Client: The target is a bacterial DUF502 domain-containing protein, possibly just one domain of it. What site does the binder cover?

Consultant: A largely nonpolar surface, dotted with polar groups, formed by the start of the chain, two helical stretches and nearby loops. Every structure and binding outcome here is a prediction from a modelled interface, not a measurement.

Client: The target sequence is: VYSVSKKLATMLSGGEDGTKKEVVLVEYPKEGLWVPAYLLNRHENICVVFIPTSPNPTSGYTVLVDEALIKKTTLTLQEASSFIISMGADFSKKEEVSALIQE

The starting minibinder, 92 residues long, is: DEKEEKFLFTFKNLFKFFKNGLMSLRRFKYLVFLAMLIYFQDEFEDLSEEELTEKMFEKFDKFVKNNLGDLEKYAEEVKKDLKDIVKDFFNQ

In the first trial, how do the binder replacements Leu34→Phe and Ala35→Phe affect affinity?

Consultant: Predicted affinity falls sharply, so the starting design remains the running best. In helix 2, Leu34 rests against target Pro57 and Ile85, and Ala35 grazes that same isoleucine. With both phenylalanines, no reliable pose emerges. The rings may overcrowd this surface, though neither can be blamed individually.

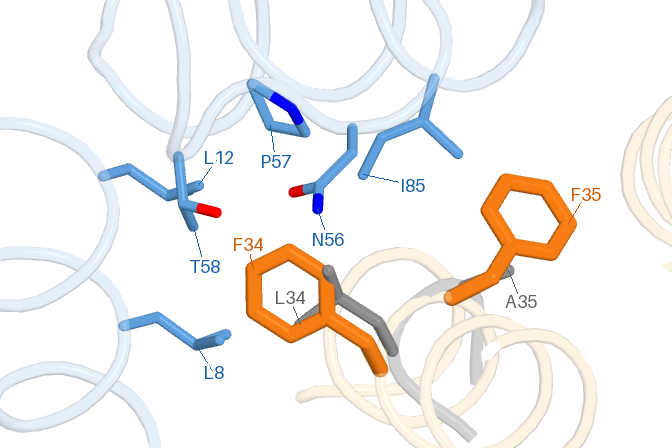
Leu34→Phe and Ala35→Phe, with old side chains in gray, new ones in orange and target residues, including Pro57 and Ile85, in blue. Throughout, dashed lines are the polar contacts of just the one model drawn; some don't hold up in repeat predictions, and the text doesn't count them.

Client: Does Gln92→Met raise, lower or preserve binding?

Consultant: It roughly preserves predicted binding, and is not kept. Either terminal residue touches target Met11 and hydrogen-bonds to target Lys7 through its backbone, which needs no particular side chain. Methionine adds packing against that lysine, while contacts elsewhere come and go.

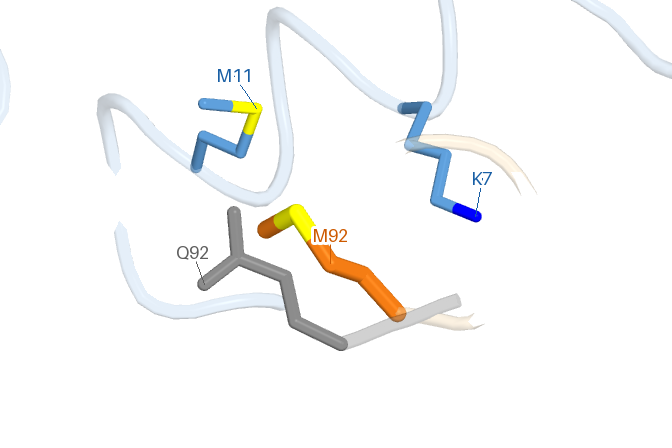
Gln92→Met beside target Lys7 and Met11.

Client: How does Asn13→Leu alter the interaction?

Consultant: The modelled interaction is enhanced, making this the running best. Asn13, in helix 1, only brushes target Ser86, Met87 and Ala89, whereas leucine settles against Met87. A nonpolar side chain probably suits that methionine better than an amide, which prefers water or hydrogen-bond partners.

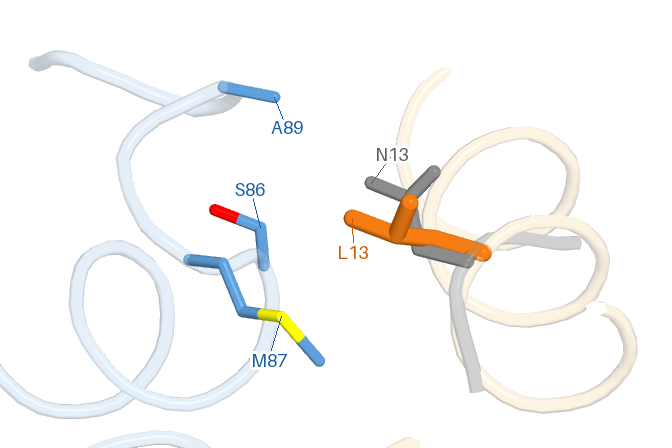
Asn13→Leu beside target Ser86, Met87 and Ala89.

Client: What do Arg27→Glu, Met36→Phe and Phe57→Leu together do to affinity?

Consultant: Computed affinity decreases, and the set is dropped. Positions 27 and 36 in helix 2 and 57 in helix 3 make no lasting target contact before or after. Binder Leu13 even gains contact with target Ser86, so the contacts don't explain the decline.

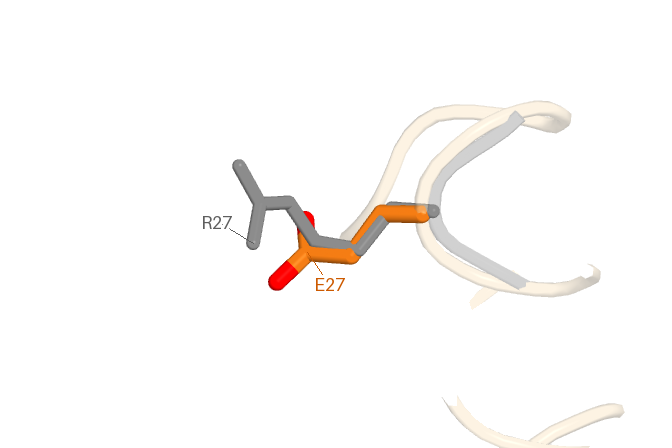
Arg27→Glu, with no target residue near enough to draw.

Client: Is binding raised, lowered or preserved by Thr10→Ser with Ser48→Glu?

Consultant: Lowered, the prediction says, so neither is kept. Thr10 in helix 1 lies against target Ile85 and Ser86, which serine hardly reaches. Loop position 48 skims target Val1 either way. Losing threonine's methyl group may loosen the patch, as binder Leu34 also leaves target Ile85, but the pairing prevents a firm attribution.

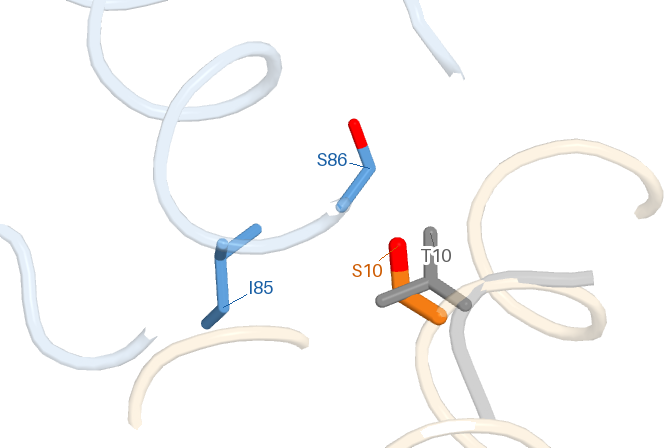
Thr10→Ser near target Ile85 and Ser86.

Client: How does the interaction respond to Asp1→Ser?

Consultant: It is essentially unaltered in the model, and the running best stands. Neither residue at the binder's first position holds on to the target, so that charge seems to matter little.

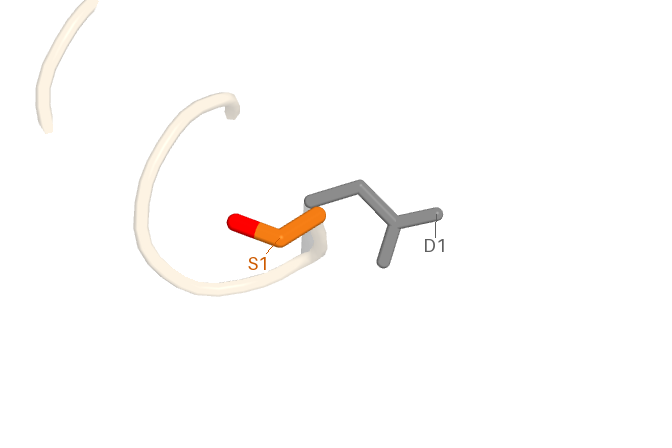
Asp1→Ser, with no target residue close enough to show.

Client: What is the effect on affinity of Thr10→Ile with Leu13→Asn?

Consultant: Affinity is expected to decrease, so Thr10 and Leu13 stay. Isoleucine keeps threonine's contacts with target Ile85 and Ser86, but the restored asparagine loses target Met87. That fits the earlier gain from leucine alone, and leaves isoleucine's own effect unresolved.

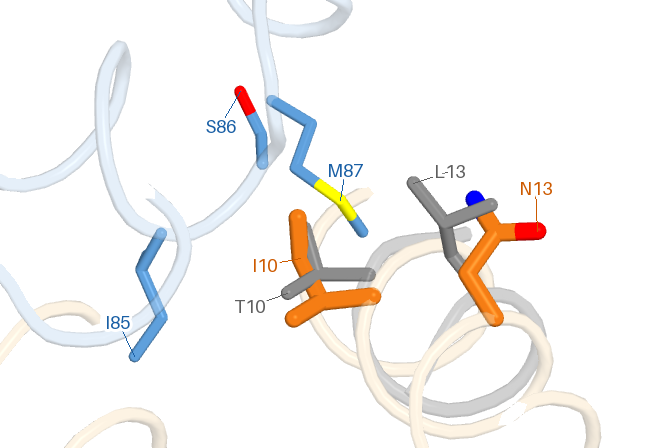
Thr10→Ile and Leu13→Asn alongside target Ile85, Ser86 and Met87.

Client: Does Leu52→Gln raise, lower or preserve binding?

Consultant: It lowers predicted binding and is discarded. Leu52, in helix 3, just grazes target Tyr2. Glutamine meets target Ser3 and Val4, but binder Gln41 loses target Val4 and Ser5, and binder Glu45 loses its packing with target Ser3. The polar newcomer may unsettle its neighbours more than its own contacts repay.

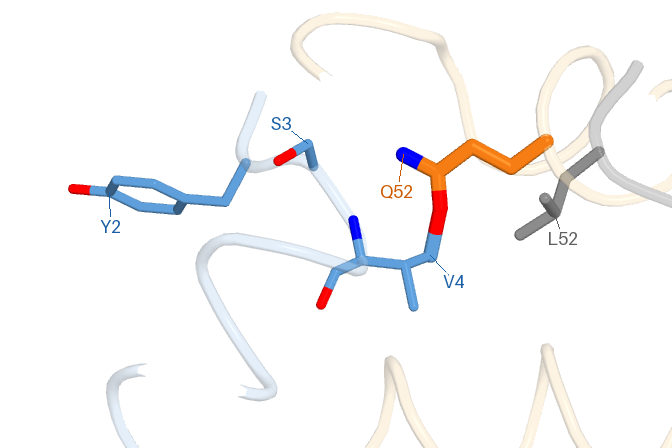
Leu52→Gln near target Tyr2, Ser3 and Val4.

Client: How do Phe17→His and Phe89→Leu change the interaction?

Consultant: They leave the computed interaction about the same, and are not adopted. In helix 1, histidine's ring still lies against target Met87. In helix 4, Leu89 keeps touching target Lys7, trades target Met11 for Tyr2 and loses the backbone hydrogen bond to the lysine. Both positions seem somewhat tolerant, unless opposing effects cancel.

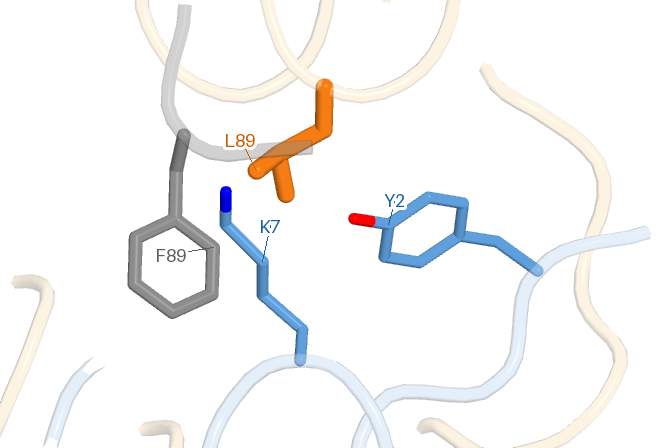
Phe89→Leu near target Tyr2 and Lys7, with the old binder laid onto the new pose.

Client: What does Phe90→Met do to affinity?

Consultant: There is no discernible effect on predicted affinity, so the running best is unchanged. Phe90 in helix 4 contacts target Tyr2, Val4 and Lys7. Methionine retains the tyrosine contact and hydrogen-bonds to the lysine through its backbone, while binder Phe44 and Phe89 pick up the valine. An aromatic ring appears dispensable here.

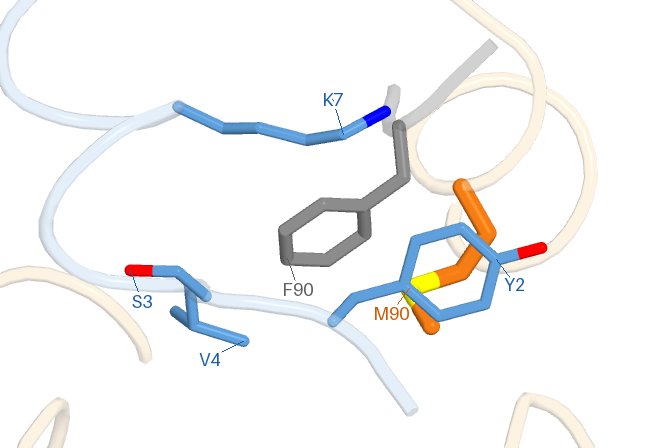
Phe90→Met with target Tyr2, Val4 and Lys7.

Client: Do Arg27→Glu, Tyr30→Phe and Leu52→Gln raise, lower or preserve binding?

Consultant: They lower modelled binding, and the combination is set aside. The pose shifts: in helix 2, Glu27 comes to brush target Asn56, and Phe30 rests on target Thr58, where tyrosine only skimmed target Met11 and Asn56. Gln52 has no stable target contact, and binder Gln41 again loses target Val4 and Ser5. Leu52→Gln is a plausible cause, since it is unfavorable alone.

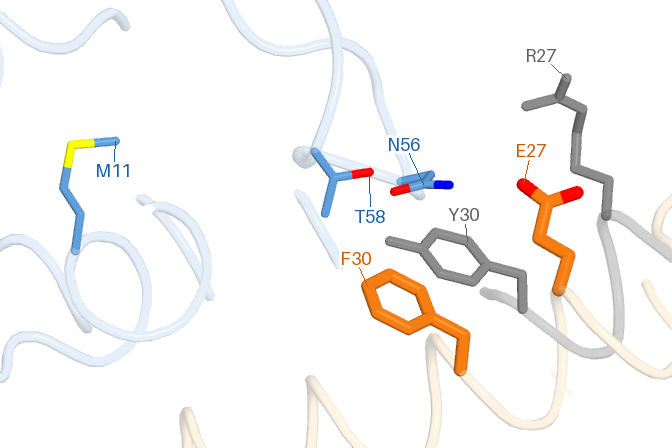
Tyr30→Phe and Arg27→Glu near target Met11, Asn56 and Thr58.

Client: How is the interaction altered by Phe9→Tyr, Glu45→Tyr and Val86→Ser?

Consultant: The predicted interaction is diminished, and none is kept. Loop residue Glu45 hydrogen-bonds to target Ser3 and Ser5 and to the backbone of target Val4 and Ser5, while tyrosine scarcely reaches the serines. Ser86 in binder helix 4 gives up valine's contact with target Tyr2, and position 9 stays against target Ala89. A carboxylate can accept several hydrogen bonds at once, so its removal probably matters, though this trial doesn't isolate it.

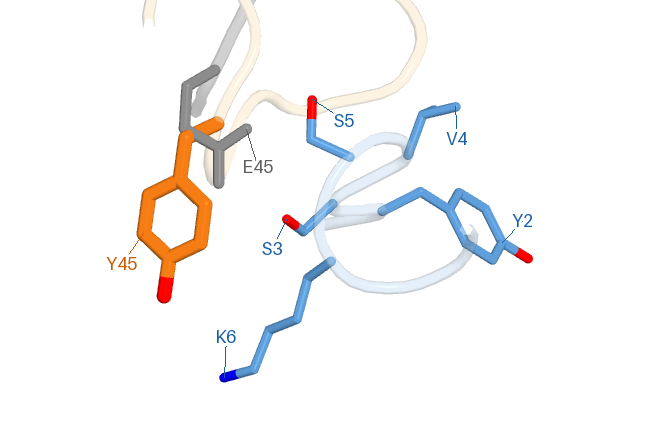
Glu45→Tyr beside target Ser3, Val4 and Ser5.

Client: How does affinity respond to Thr10→Ser, Leu14→Phe and Arg27→Glu?

Consultant: Computed affinity decreases, leaving the running best in place. Phe14 in helix 1 keeps leucine's contact with target Pro55 and adds target Ile85, while position 27 stays clear of the target. Ser10 again hardly reaches target Ile85 and Ser86, which strengthens the suspicion that threonine's methyl is useful.

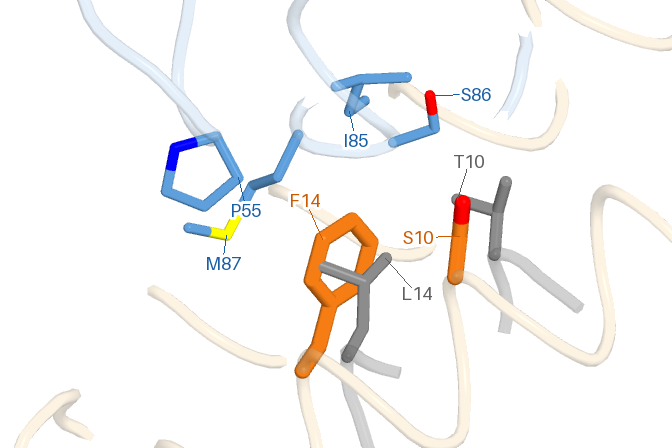
Leu14→Phe and Thr10→Ser with target Pro55, Ile85 and Ser86.

Client: Do Thr10→His, Ala35→Met and Leu47→His raise, lower or preserve binding?

Consultant: They greatly lower predicted binding and are dropped. Beforehand, Thr10 and Ala35 both sit by target Ile85, and loop residue Leu47 pairs backbone to backbone with target Tyr2. Afterwards, the pose is too uncertain to read. Both trials enlarging Ala35 end this way, hinting at limited room, though each includes other replacements.

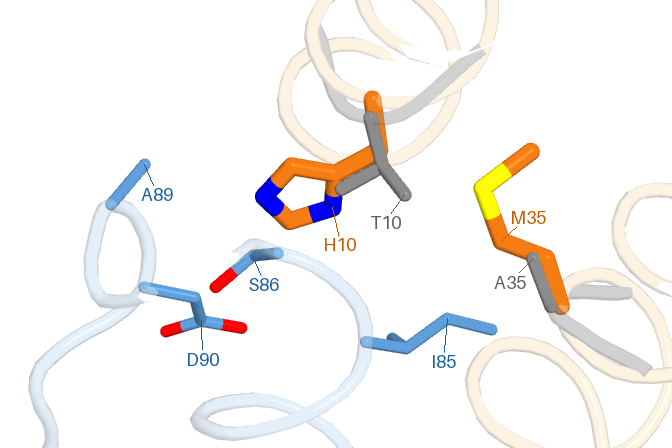
Thr10→His and Ala35→Met near target Ile85, Ser86, Ala89 and Asp90.

Client: What happens to the interaction with Leu14→Ala and Glu49→Met?

Consultant: It is greatly diminished in the model, so neither carries forward. Position 49 in helix 3 touches target Tyr2 either way, but alanine no longer reaches target Pro55. Binder Leu31 also loses target Asn56, and binder Leu34 loses target Pro57 and Ile85. This suggests that Leu14 supports a wider nonpolar cluster, although Met49 may contribute to the fall.

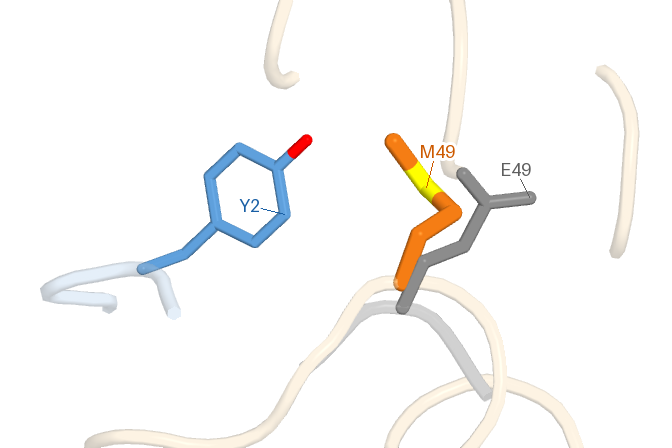
Glu49→Met beside target Tyr2.

Client: What effect do Arg27→Glu, Ile85→Phe and Phe90→Ile in the binder have on affinity?

Consultant: Predicted affinity increases, and all three join the running best. Glu27 now grazes target Asn56, while binder position 85 in helix 4 makes no lasting target contact in either form. Ile90 keeps target Tyr2 and swaps packing against target Val4 and Lys7 for a backbone hydrogen bond to that lysine. Helix 2 gains contacts with target Leu12, Thr58 and Gln78, though others are lost. The binder may seat better overall, but no single replacement can take the credit.

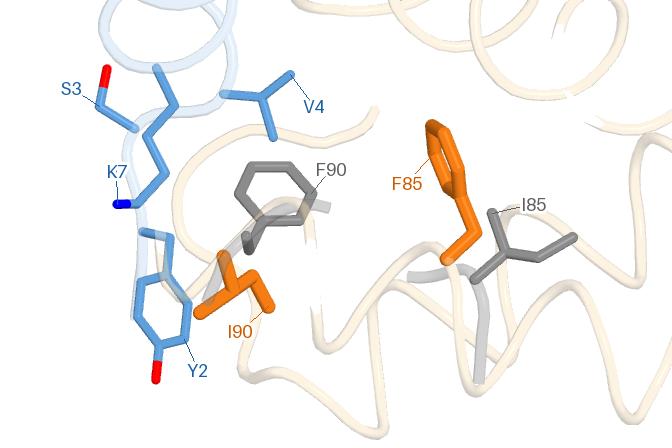
Binder Phe90→Ile and Ile85→Phe, with target Tyr2, Val4 and Lys7.

Client: Does Phe89→Trp raise, lower or preserve binding?

Consultant: It is expected to lower binding, so Phe89 stays. Both rings contact target Val4, Lys7, Leu8 and Met11. Tryptophan gains a backbone hydrogen bond to the lysine, but binder Ile90 loses its own, and helix 2 loses contacts with target Leu12 and Thr58. The larger ring may disturb the surrounding fit.

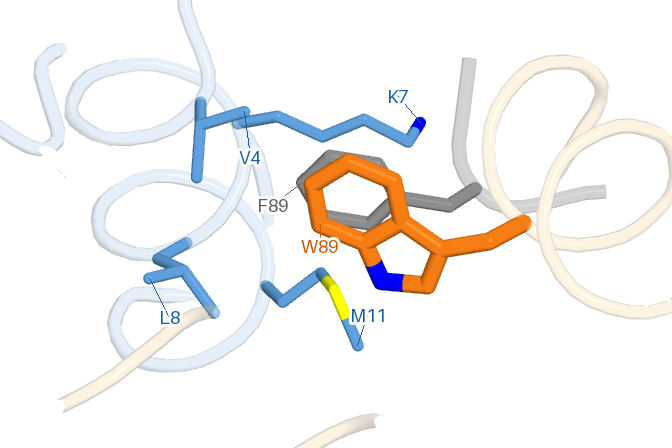
Phe89→Trp among target Val4, Lys7, Leu8 and Met11.

Client: How do Tyr30→Phe and Phe63→Tyr alter the interaction?

Consultant: The computed interaction is enhanced, and both are kept. Phe30 holds on to target Thr58 and adds target Met11, while position 63 in helix 3 has no steady target partner either way. Removing the hydroxyl plausibly suits the nonpolar methionine, but an indirect effect of Tyr63 is possible, and Phe30 also appears in an earlier, unfavorable combination.

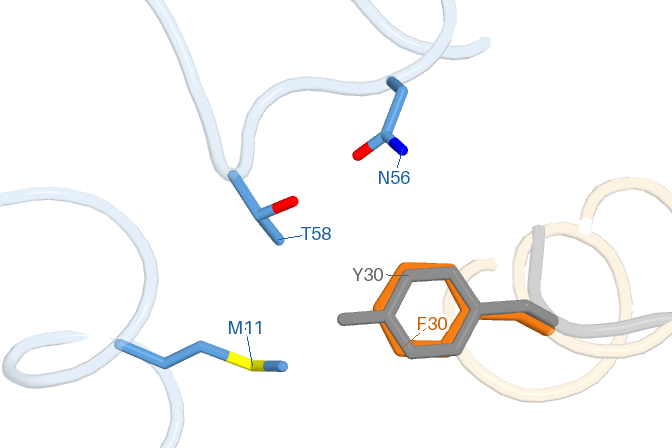
Tyr30→Phe near target Met11, Asn56 and Thr58.

Client: Which design is best overall?

Consultant: The one carrying Asn13→Leu, Arg27→Glu, Tyr30→Phe, Phe63→Tyr, Ile85→Phe and Phe90→Ile. Its predicted binding is far better than the starting design's, and its interface is modelled with confidence. Its sequence is: DEKEEKFLFTFKLLFKFFKNGLMSLREFKFLVFLAMLIYFQDEFEDLSEEELTEKMFEKFDKYVKNNLGDLEKYAEEVKKDLKDFVKDFINQ

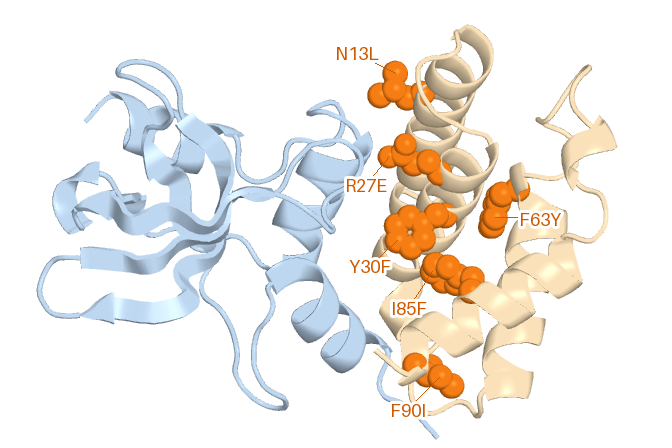
The whole final complex, with the target in pale blue, the binder in pale orange and side chains that differ from the start as orange spheres.

Client: What does this target want from a binder?

Consultant: The predictions favor broad, well-fitted nonpolar coverage. On helix 1, that means Leu13 against target Met87, the one gain traced to a single replacement, with Leu14 against target Pro55 and Thr10 against target Ile85. On helix 2, Phe30 meets target Met11 and Thr58, while Leu31, Leu34 and Ile38 cover the patch around target Pro55, Pro57 and Ile85. Phe89 and Ile90 cover the start of the target chain, where medium-sized nonpolar side chains seem acceptable.

They also favor keeping the polar anchors: Glu45's carboxylate at target Ser3 through Ser5, Asp46's backbone at target Tyr2, and Lys6's salt bridge and Tyr39's hydrogen bond to target Asp90. Glu27 hydrogen-bonds to target Asn56 in the final model, but none of these anchors is tested alone.

The predictions argue against glutamine at binder position 52 and tryptophan at 89. Less certainly, because the evidence comes from combined replacements, they discourage shrinking Thr10 or Leu14, removing Glu45's carboxylate, or adding bulk at Leu34 and Ala35.